# Reading a nanobody interface with a DUF4258 protein, substitution by substitution

The starting design is a nanobody that sits across several strands and adjoining loops of a bacterial DUF4258 domain-containing protein.

Target sequence: MSGPLVRIKRLILAGRYRFTDKATVERESDSLSEKDVLESIMNAQRIYKTINSTSPQKKTRREKLYVILSFNYDDILVYTKGKIDQEPDGSDTFYVLVSSKRSVYDKELRK

Starting nanobody: EVQLVESGGGLVQPGGSLRLSCAASGFTISDYAMVWVRQAPGKGLEWIGEIFPDGYLAYNPSLKSLVTISRDNSKNTLYLQMNSLRAEDTATYYCTALDLDDDDDDGGPKYWGQGTTVTVSS

Backbone model:
């Protein structure tokens, strides 16, 4: 079995990805094209962190969210968070970007 | 109480070397992604690089040949070695700690240091 980063890259290359409304708003607010974001994922060397999206109220493990922090080809440091959707048989279908924005380390604001 | 305290900054001549230290208290640095960033006067932040809990090192491609990040877990201290310094390396250098298990999705560090200033000048 390939690791999650390889699976994510395969889905992107196959055109099997989408941005949620939240991810689209964030991306457009930072003047990033979809290409800018997808390049950062394709350029990534590792998953930055993995979040287990478990609601305390539900007390069950729901899904994994993959965080990637990586430079795109224009040297913009991009933050993404996404999930791998699967068919009931376990086959991968889409990579869903739930967040996409410039990294706080790449912004001009420091507080 | 958590603190990150950078030290080792100062005035150096072009071509010189400097080692910055970041002493952490209130948390264990080997549990975090420890990150160096810098900010030159009048400029935005520039990510330098980081060391992950497992020891994996990642660097800004434009700075990779000039810097080395290391840590001493027994002293809870992060280091930045800088070589062949140039006037453009004049900046305030910050260490930060990023919690890899945090559900916060803004991608920002949990802790920031106060910074140490490096001036490269003849």
């Amino acid at each position: 079995m390939s690791g999650p980063l390889v699976r994510i890259k395969r889905l992107i290359l196959a055109g099997r990805y989408r941005f949620t409304d939240k991810a689209t708003v964030e991306r457009e607010s930072d003047s990033l094209s979809e290409k800018d974001v997808l390049e950062s994922i394709m350029n990534a060397q590792r998953i930055y962190k993995t979040i287990n999206s478990t609601s305390p109220q539900k007390k069950t493990r729901r899904e994994k969210l993959y965080v990637i922090l990586s430079f795109n080809y224009d040297d913009i440091l991009v933050y993404t968070k996404g999930k791998i959707d699967q068919e009931p048989d376990g086959s991968d279908t889409f990579y869903v970007l739930v967040s996409s924005k410039r990294s706080v380390y790449d912004k001009e604001l420091r507080k | 109480e958590v603190q990150l305290v950078e030290s080792g900054g100062g005035l150096v001549q072009p071509g010189g070397s400097l080692r910055l230290s970041c002493a952490a208290s209130g948390f264990t640095i080997s549990d975090y992604a420890m990150v160096w960033v810098r900010q030159a006067p009048g400029k935005g932040l520039e990510w330098i690089g980081e060391i992950f809990p497992d020891g994996y090192l990642a660097y800004n491609p434009s700075l990779k040949s000039l810097v080395t990040i290391s840590r001493d877990n027994s002293k809870n201290t992060l280091y930045l070695q800088m070589n062949s310094l140039r006037a453009e390396d004049t900046a305030t250098y910050y260490c930060t700690a990023l919690d890899l298990d945090d559900d916060d999705d803004d991608g920002g560090p949990k802790y920031w240091g106060q910074g140490t200033t490096v001036t490269v000048s003849s």

Residues are numbered sequentially along each chain, without an antibody numbering scheme. The nanobody's CDR2 loop meets target R46 and Y48, while its framework rests against target F71, L77 and Y105. Its aspartate-rich CDR3 runs alongside target K49 and reaches toward other lysines. All structures and binding effects described here are predicted by computation rather than measured in a lab.

## A33G and D105N

What happens when A33G removes a methyl group and D105N removes a charge? Binder A33 only grazes target Y48, while D105 forms salt bridges with target K22 and K81 and backbone hydrogen bonds with Y79 and K101.

The mutant ranks far worse, so the starting design stays. No reliable pose emerges. Losing a negative charge among lysines is a plausible cause, but glycine could also loosen CDR1, and the effects cannot be separated.

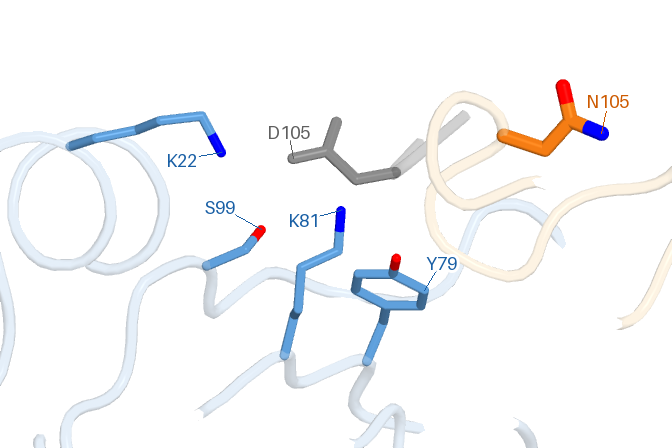
D105N is laid onto the starting pose near target K22, Y79 and K81, with the old side chain gray, the new one orange and target residues blue. Dashes in these pictures mark polar contacts in a single prediction; the discussion ignores those that don't recur across predictions.

## L98N

Binder L98 leans against target Y48. How does a polar side chain of similar size fare there?

Predicted binding is stronger, and the L98N mutant becomes the best design so far. N98 hydrogen-bonds to both target Y48 and Y105, which probably explains the gain, since an amide can pair with tyrosine hydroxyls and leucine cannot. Binder D105 also trades its salt bridge with target K81 for one with K49 and loses its backbone hydrogen bond with K101.

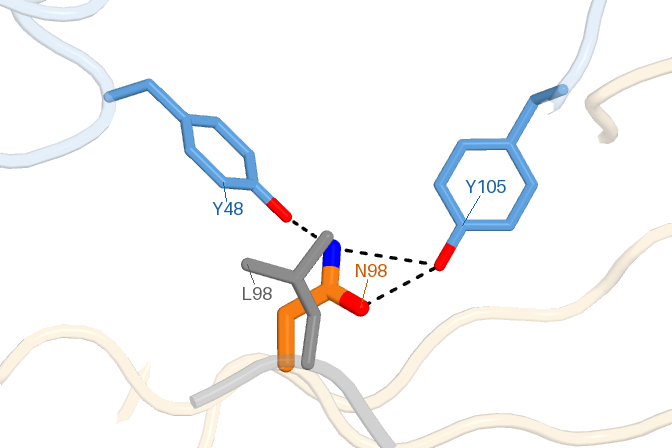
L98N is shown with target Y48 and Y105.

## G107L

Binder G107 makes only glancing contact with target Y79 and V104. What does a leucine do in its place?

G107L ranks worse and is set aside. The leucine reaches target Y48, L69 and Y79, but binder D99, L100 and D105 all lose interactions with target K49, and D105 pairs with K81 instead. The new packing seems to cost the loop too much of its hold on K49.

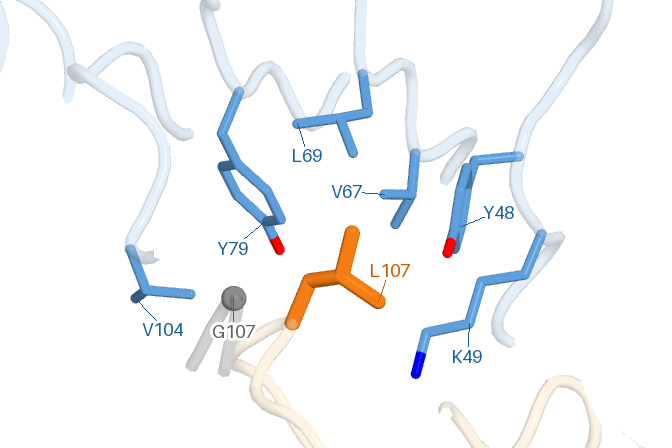
G107L appears among target Y48, K49, V67, L69, Y79 and V104.

## V35M and F52E

What comes of combining V35M with F52E? Binder V35 touches target Y105, and F52 lies against target R46 and Y48.

The result is a large predicted loss, and neither substitution is kept. The mutant cannot be placed on the target with confidence. Glutamate gives up an aromatic surface and methionine may crowd target Y105, so either or both could be responsible.

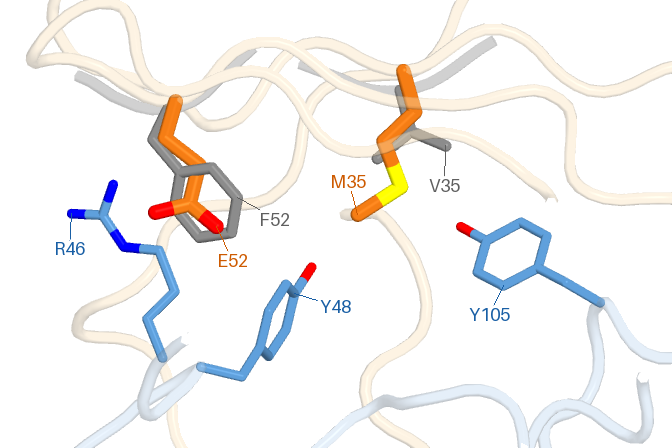
F52E and V35M are shown with target R46, Y48 and Y105.

## Y56F

Binder Y56 rests against target R46. Does it matter if Y56F takes away its hydroxyl?

Predicted binding is essentially unchanged, and tyrosine stays. Phenylalanine keeps the contact with target R46, suggesting that the ring does most of the work here.

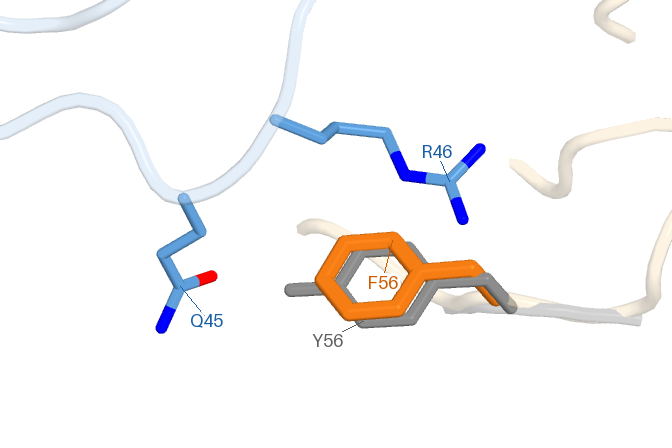
Y56F is drawn beside target Q45 and R46.

## D101N

Binder D101 has no lasting contact with the target. What follows when D101N neutralizes it?

This substitution is predicted to boost binding, and it joins L98N in the best design so far. N101 has no steady partner either, so the contacts do not explain the gain. One possibility is less repulsion within the very acidic CDR3.

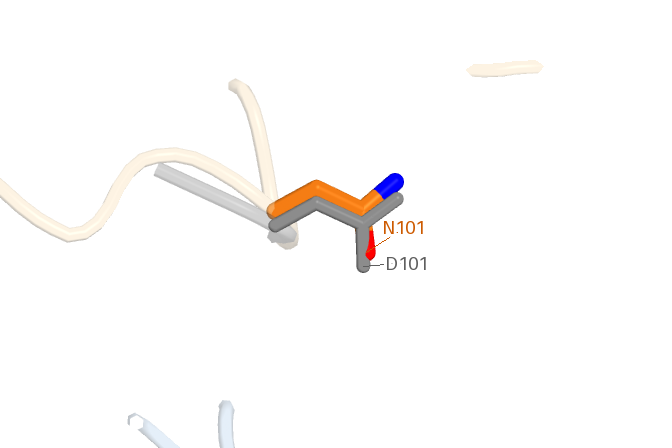
D101N is shown with no target residue close enough to draw.

## G107L alongside D101N

How does G107L behave now that the loop carries less charge? In this background, binder G107 brushes target Y79, V104 and Y105.

Predicted binding is reduced, and the mutant is dropped. Leucine again meets target Y48, L69 and Y79, and binder D105 again switches its salt bridge from target K49 to K81. That recurring switch may be part of the cost.

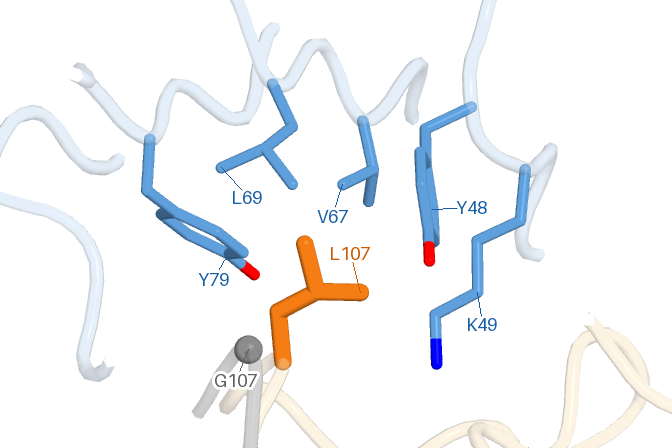
G107L is pictured with target Y48, K49, V67, L69 and Y79.

## Y56F alongside D101N

With N101 in place, binder Y56 still lies against target R46. What does Y56F do in this setting?

The mutant ranks about level with the best design so far and is not adopted. F56 touches target Q45 as well as R46, and once more the hydroxyl looks dispensable.

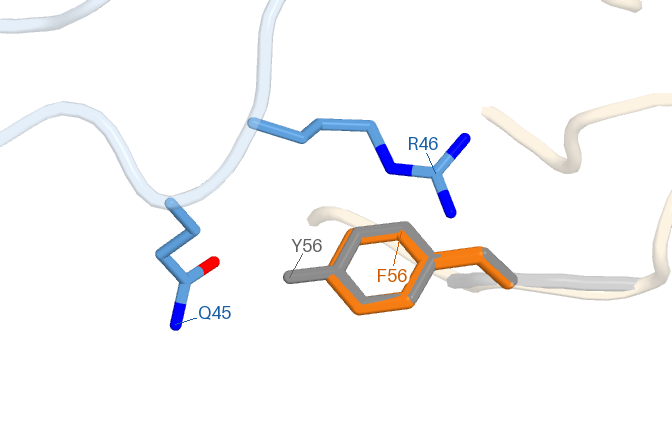
Y56F appears next to target Q45 and R46.

## T96I

Binder T96 hydrogen-bonds to target Y105. How does isoleucine, similarly branched but nonpolar, compare?

T96I is predicted to diminish binding, so threonine remains. Isoleucine touches target Y105 but cannot make the side-chain hydrogen bond. That loss apparently outweighs new backbone hydrogen bonds between binder D105 and target K81, and between binder D106 and target K101.

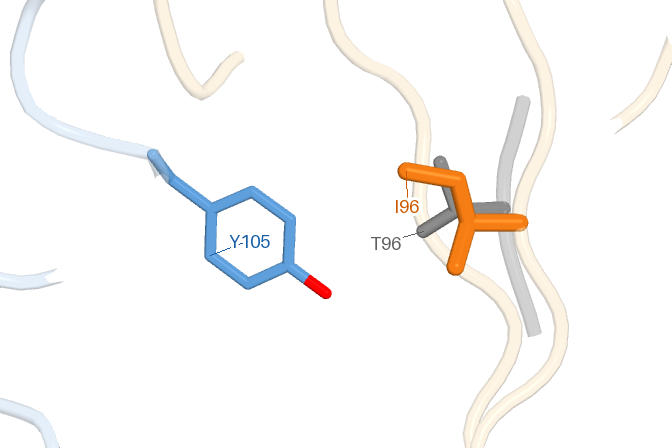
T96I is shown with target Y105.

## V35S

What if binder V35, which sits against target Y105, becomes a small, polar serine?

Predicted binding holds about steady, and V35S is not carried forward. Serine hardly reaches target Y105, and the hydrogen bonds from binder E50 to target Y48 and from binder N98 to target Y105 disappear. In exchange, binder W112 meets target Y105, while binder D105 and D106 gain backbone hydrogen bonds with target K81 and K101. These changes may roughly cancel.

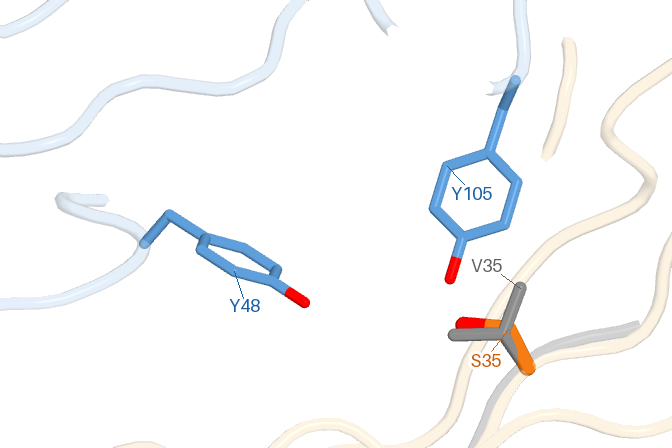
V35S is drawn with target Y48 and Y105.

## E50Y and D102Q

Binder E50 touches and hydrogen-bonds to target Y48, and binder D102 has a backbone hydrogen bond with target K49. What happens when E50Y and D102Q replace both acids?

The pair ranks worse and is left behind. Y50 contacts target Y48 without the hydrogen bond, while Q102 keeps its backbone bond. Binder L100 loses target Y48, and binder D104 takes over the K49 salt bridge from D105, as new links form to target K81 and K101. A looser hold on target Y48 may be the cause, though neither substitution is tested alone.

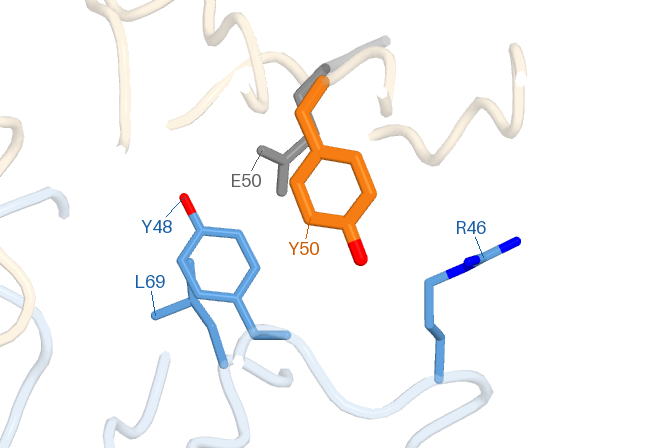
E50Y appears with target R46, Y48 and L69.

## F52N

How does a small amide fare in place of binder F52, whose ring covers target R46 and Y48?

Predicted binding is weaker with F52N, so phenylalanine stays. N52 only skims target R46 and no longer reaches Y48. Binder L45 picks up contacts with target E108 and L109, but these seem unable to make up for the missing ring.

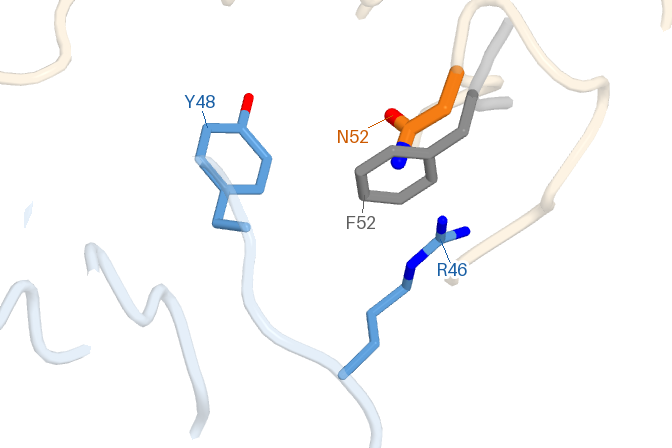
F52N is shown near target R46 and Y48.

## Y56D

Binder Y56 lies along the positively charged target R46. What does Y56D do by putting a negative charge there?

It brings a predicted loss and is not kept. D56 does form a salt bridge with target R46, but the ring contact is gone. Since phenylalanine is tolerated here, this arginine appears to favor an aromatic face, perhaps because it already has an acidic partner in binder D54.

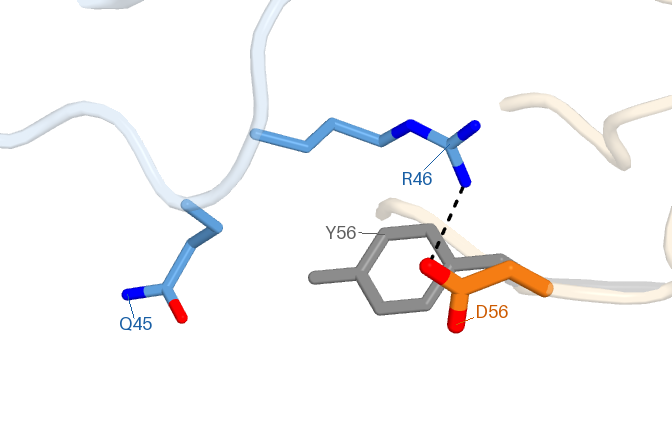
Y56D is pictured beside target Q45 and R46.

## D105I

In the best design so far, binder D105 lies against target K49, forms a salt bridge with it and hydrogen-bonds to target Y79. What is the effect of the hydrophobic substitution D105I?

The mutant ranks worse, and aspartate is retained. I105 keeps only a faint contact with target Y79. A side chain that offers neither charge nor hydrogen bonds is probably a poor match for these polar partners.

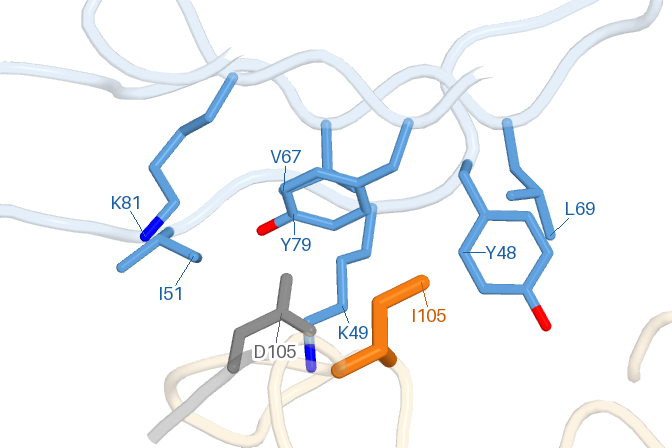
D105I is shown among target residues including K49, I51, Y79 and K81.

## G107L and G108V

What happens when G107L and G108V replace neighboring glycines together? Binder G107 lightly contacts target Y79, V104 and Y105, and G108 just reaches V104.

Predicted binding is improved, and both substitutions enter the best design so far. L107 nestles against target Y48, V67, L69 and Y79, while V108 still only grazes V104. Binder A33 now meets target Y48, and binder D106 touches and hydrogen-bonds to target Y79. This time the salt bridge between binder D105 and target K49 survives.

G107L alone ranks worse in the same background, so adding valine makes the difference, perhaps by restricting the backbone to a shape that accommodates leucine. G108V is not tested by itself, leaving open how much it needs L107.

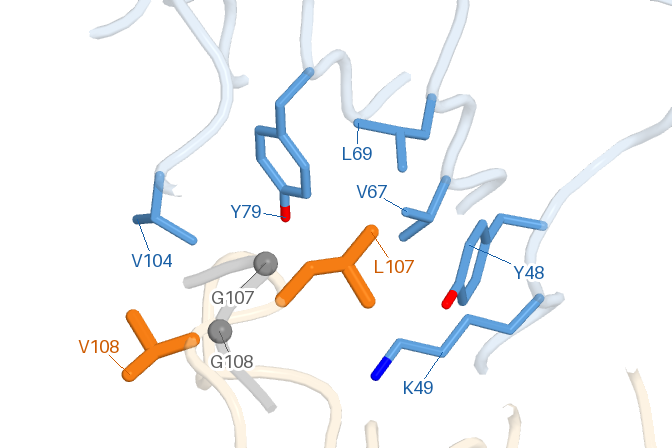
G107L and G108V appear with target Y48, K49, V67, L69, Y79 and V104.

## F52Y

Binder F52 sits against target R46 and Y48. How does the interface respond when F52Y adds a hydroxyl?

Predicted binding is far weaker, and the substitution is rejected. Y52 touches the same residues, but binder A33 loses target Y48, and binder D99 and D105 lose their backbone hydrogen bond and salt bridge, respectively, with target K49. Making room for the hydroxyl may shift the nanobody enough to disturb contacts elsewhere.

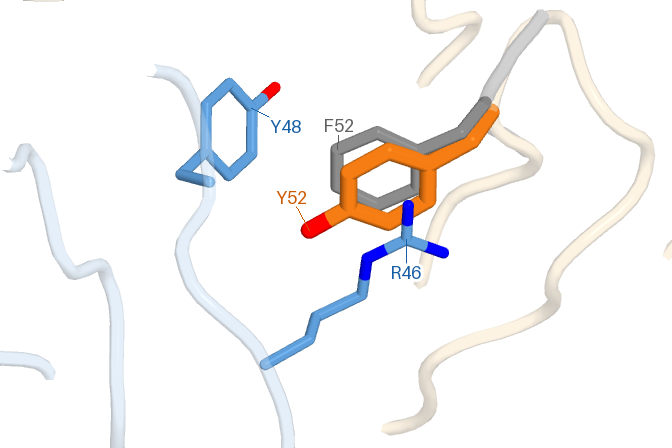
F52Y is drawn with target R46 and Y48.

## D31S

Binder D31, in CDR1, has no consistent partner on the target. Does removing its charge with D31S matter?

The ranking hardly moves, and D31 stays. Serine makes no steady contact either. Set beside D101N, this suggests that the effect of removing an acid depends on where it sits.

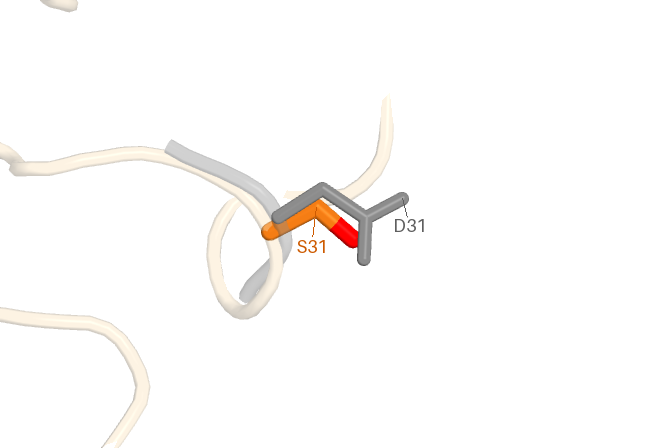
D31S is shown without target residues, as none is near enough to draw.

## D102S

Binder D102 is linked to target K49 by a backbone hydrogen bond. What does D102S change?

Predicted binding is about the same, so aspartate is kept. S102 preserves the bond, as glutamine does, which fits a contact that depends little on the side chain.

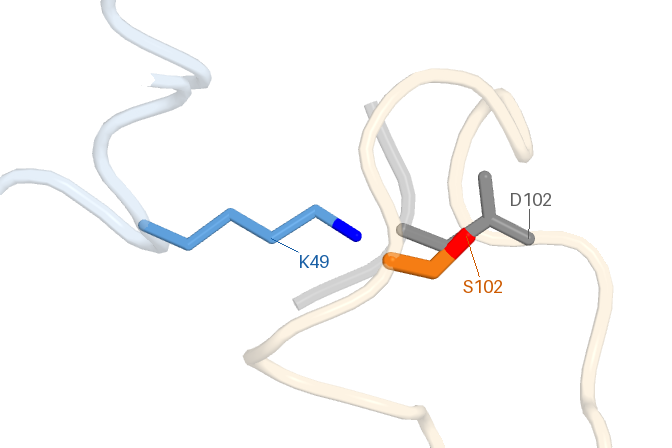
D102S appears beside target K49.

## The design with L98N, D101N, G107L and G108V

The best design overall carries L98N, D101N, G107L and G108V. It ranks far better than the starting nanobody, and its interface is predicted with confidence.

Final sequence: EVQLVESGGGLVQPGGSLRLSCAASGFTISDYAMVWVRQAPGKGLEWIGEIFPDGYLAYNPSLKSLVTISRDNSKNTLYLQMNSLRAEDTATYYCTANDLNDDDDDLVPKYWGQGTTVTVSS

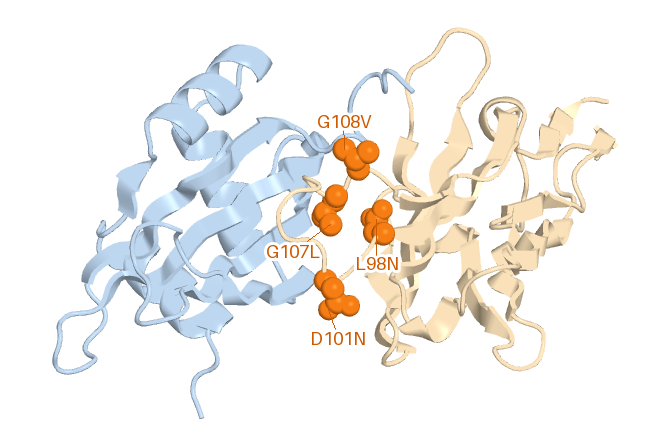
The whole final complex shows the target in pale blue and the binder in pale orange, with side chains that differ from the start as orange spheres.

## What this target wants from a binder

The predictions favor a binder that surrounds target Y48 and Y105 with both packing and hydrogen bonds. Binder E50, T96 and N98 supply the polar partners, and nonpolar residues rank worse at positions 96 and 98. Framework W47 covers target F71, L77 and Y105, although no mutant tests it.

Near target R46, the preference is for aromatic rings: specifically phenylalanine at binder position 52, and either tyrosine or phenylalanine at 56. Along target K49, the favored CDR3 keeps its backbone hydrogen bonds and an aspartate at 105, with a neutral asparagine at 101. Leucine at binder position 107 fills the patch formed by target Y48, V67, L69 and Y79, but is favored only with valine at 108.

Binder positions 31, 35 and 102 tolerate serine without a predicted gain. The predictions argue against trading the CDR2 rings for small polar or charged residues, adding a hydroxyl at binder position 52, making position 105 hydrophobic, or adding bulk that loosens the hold on target K49.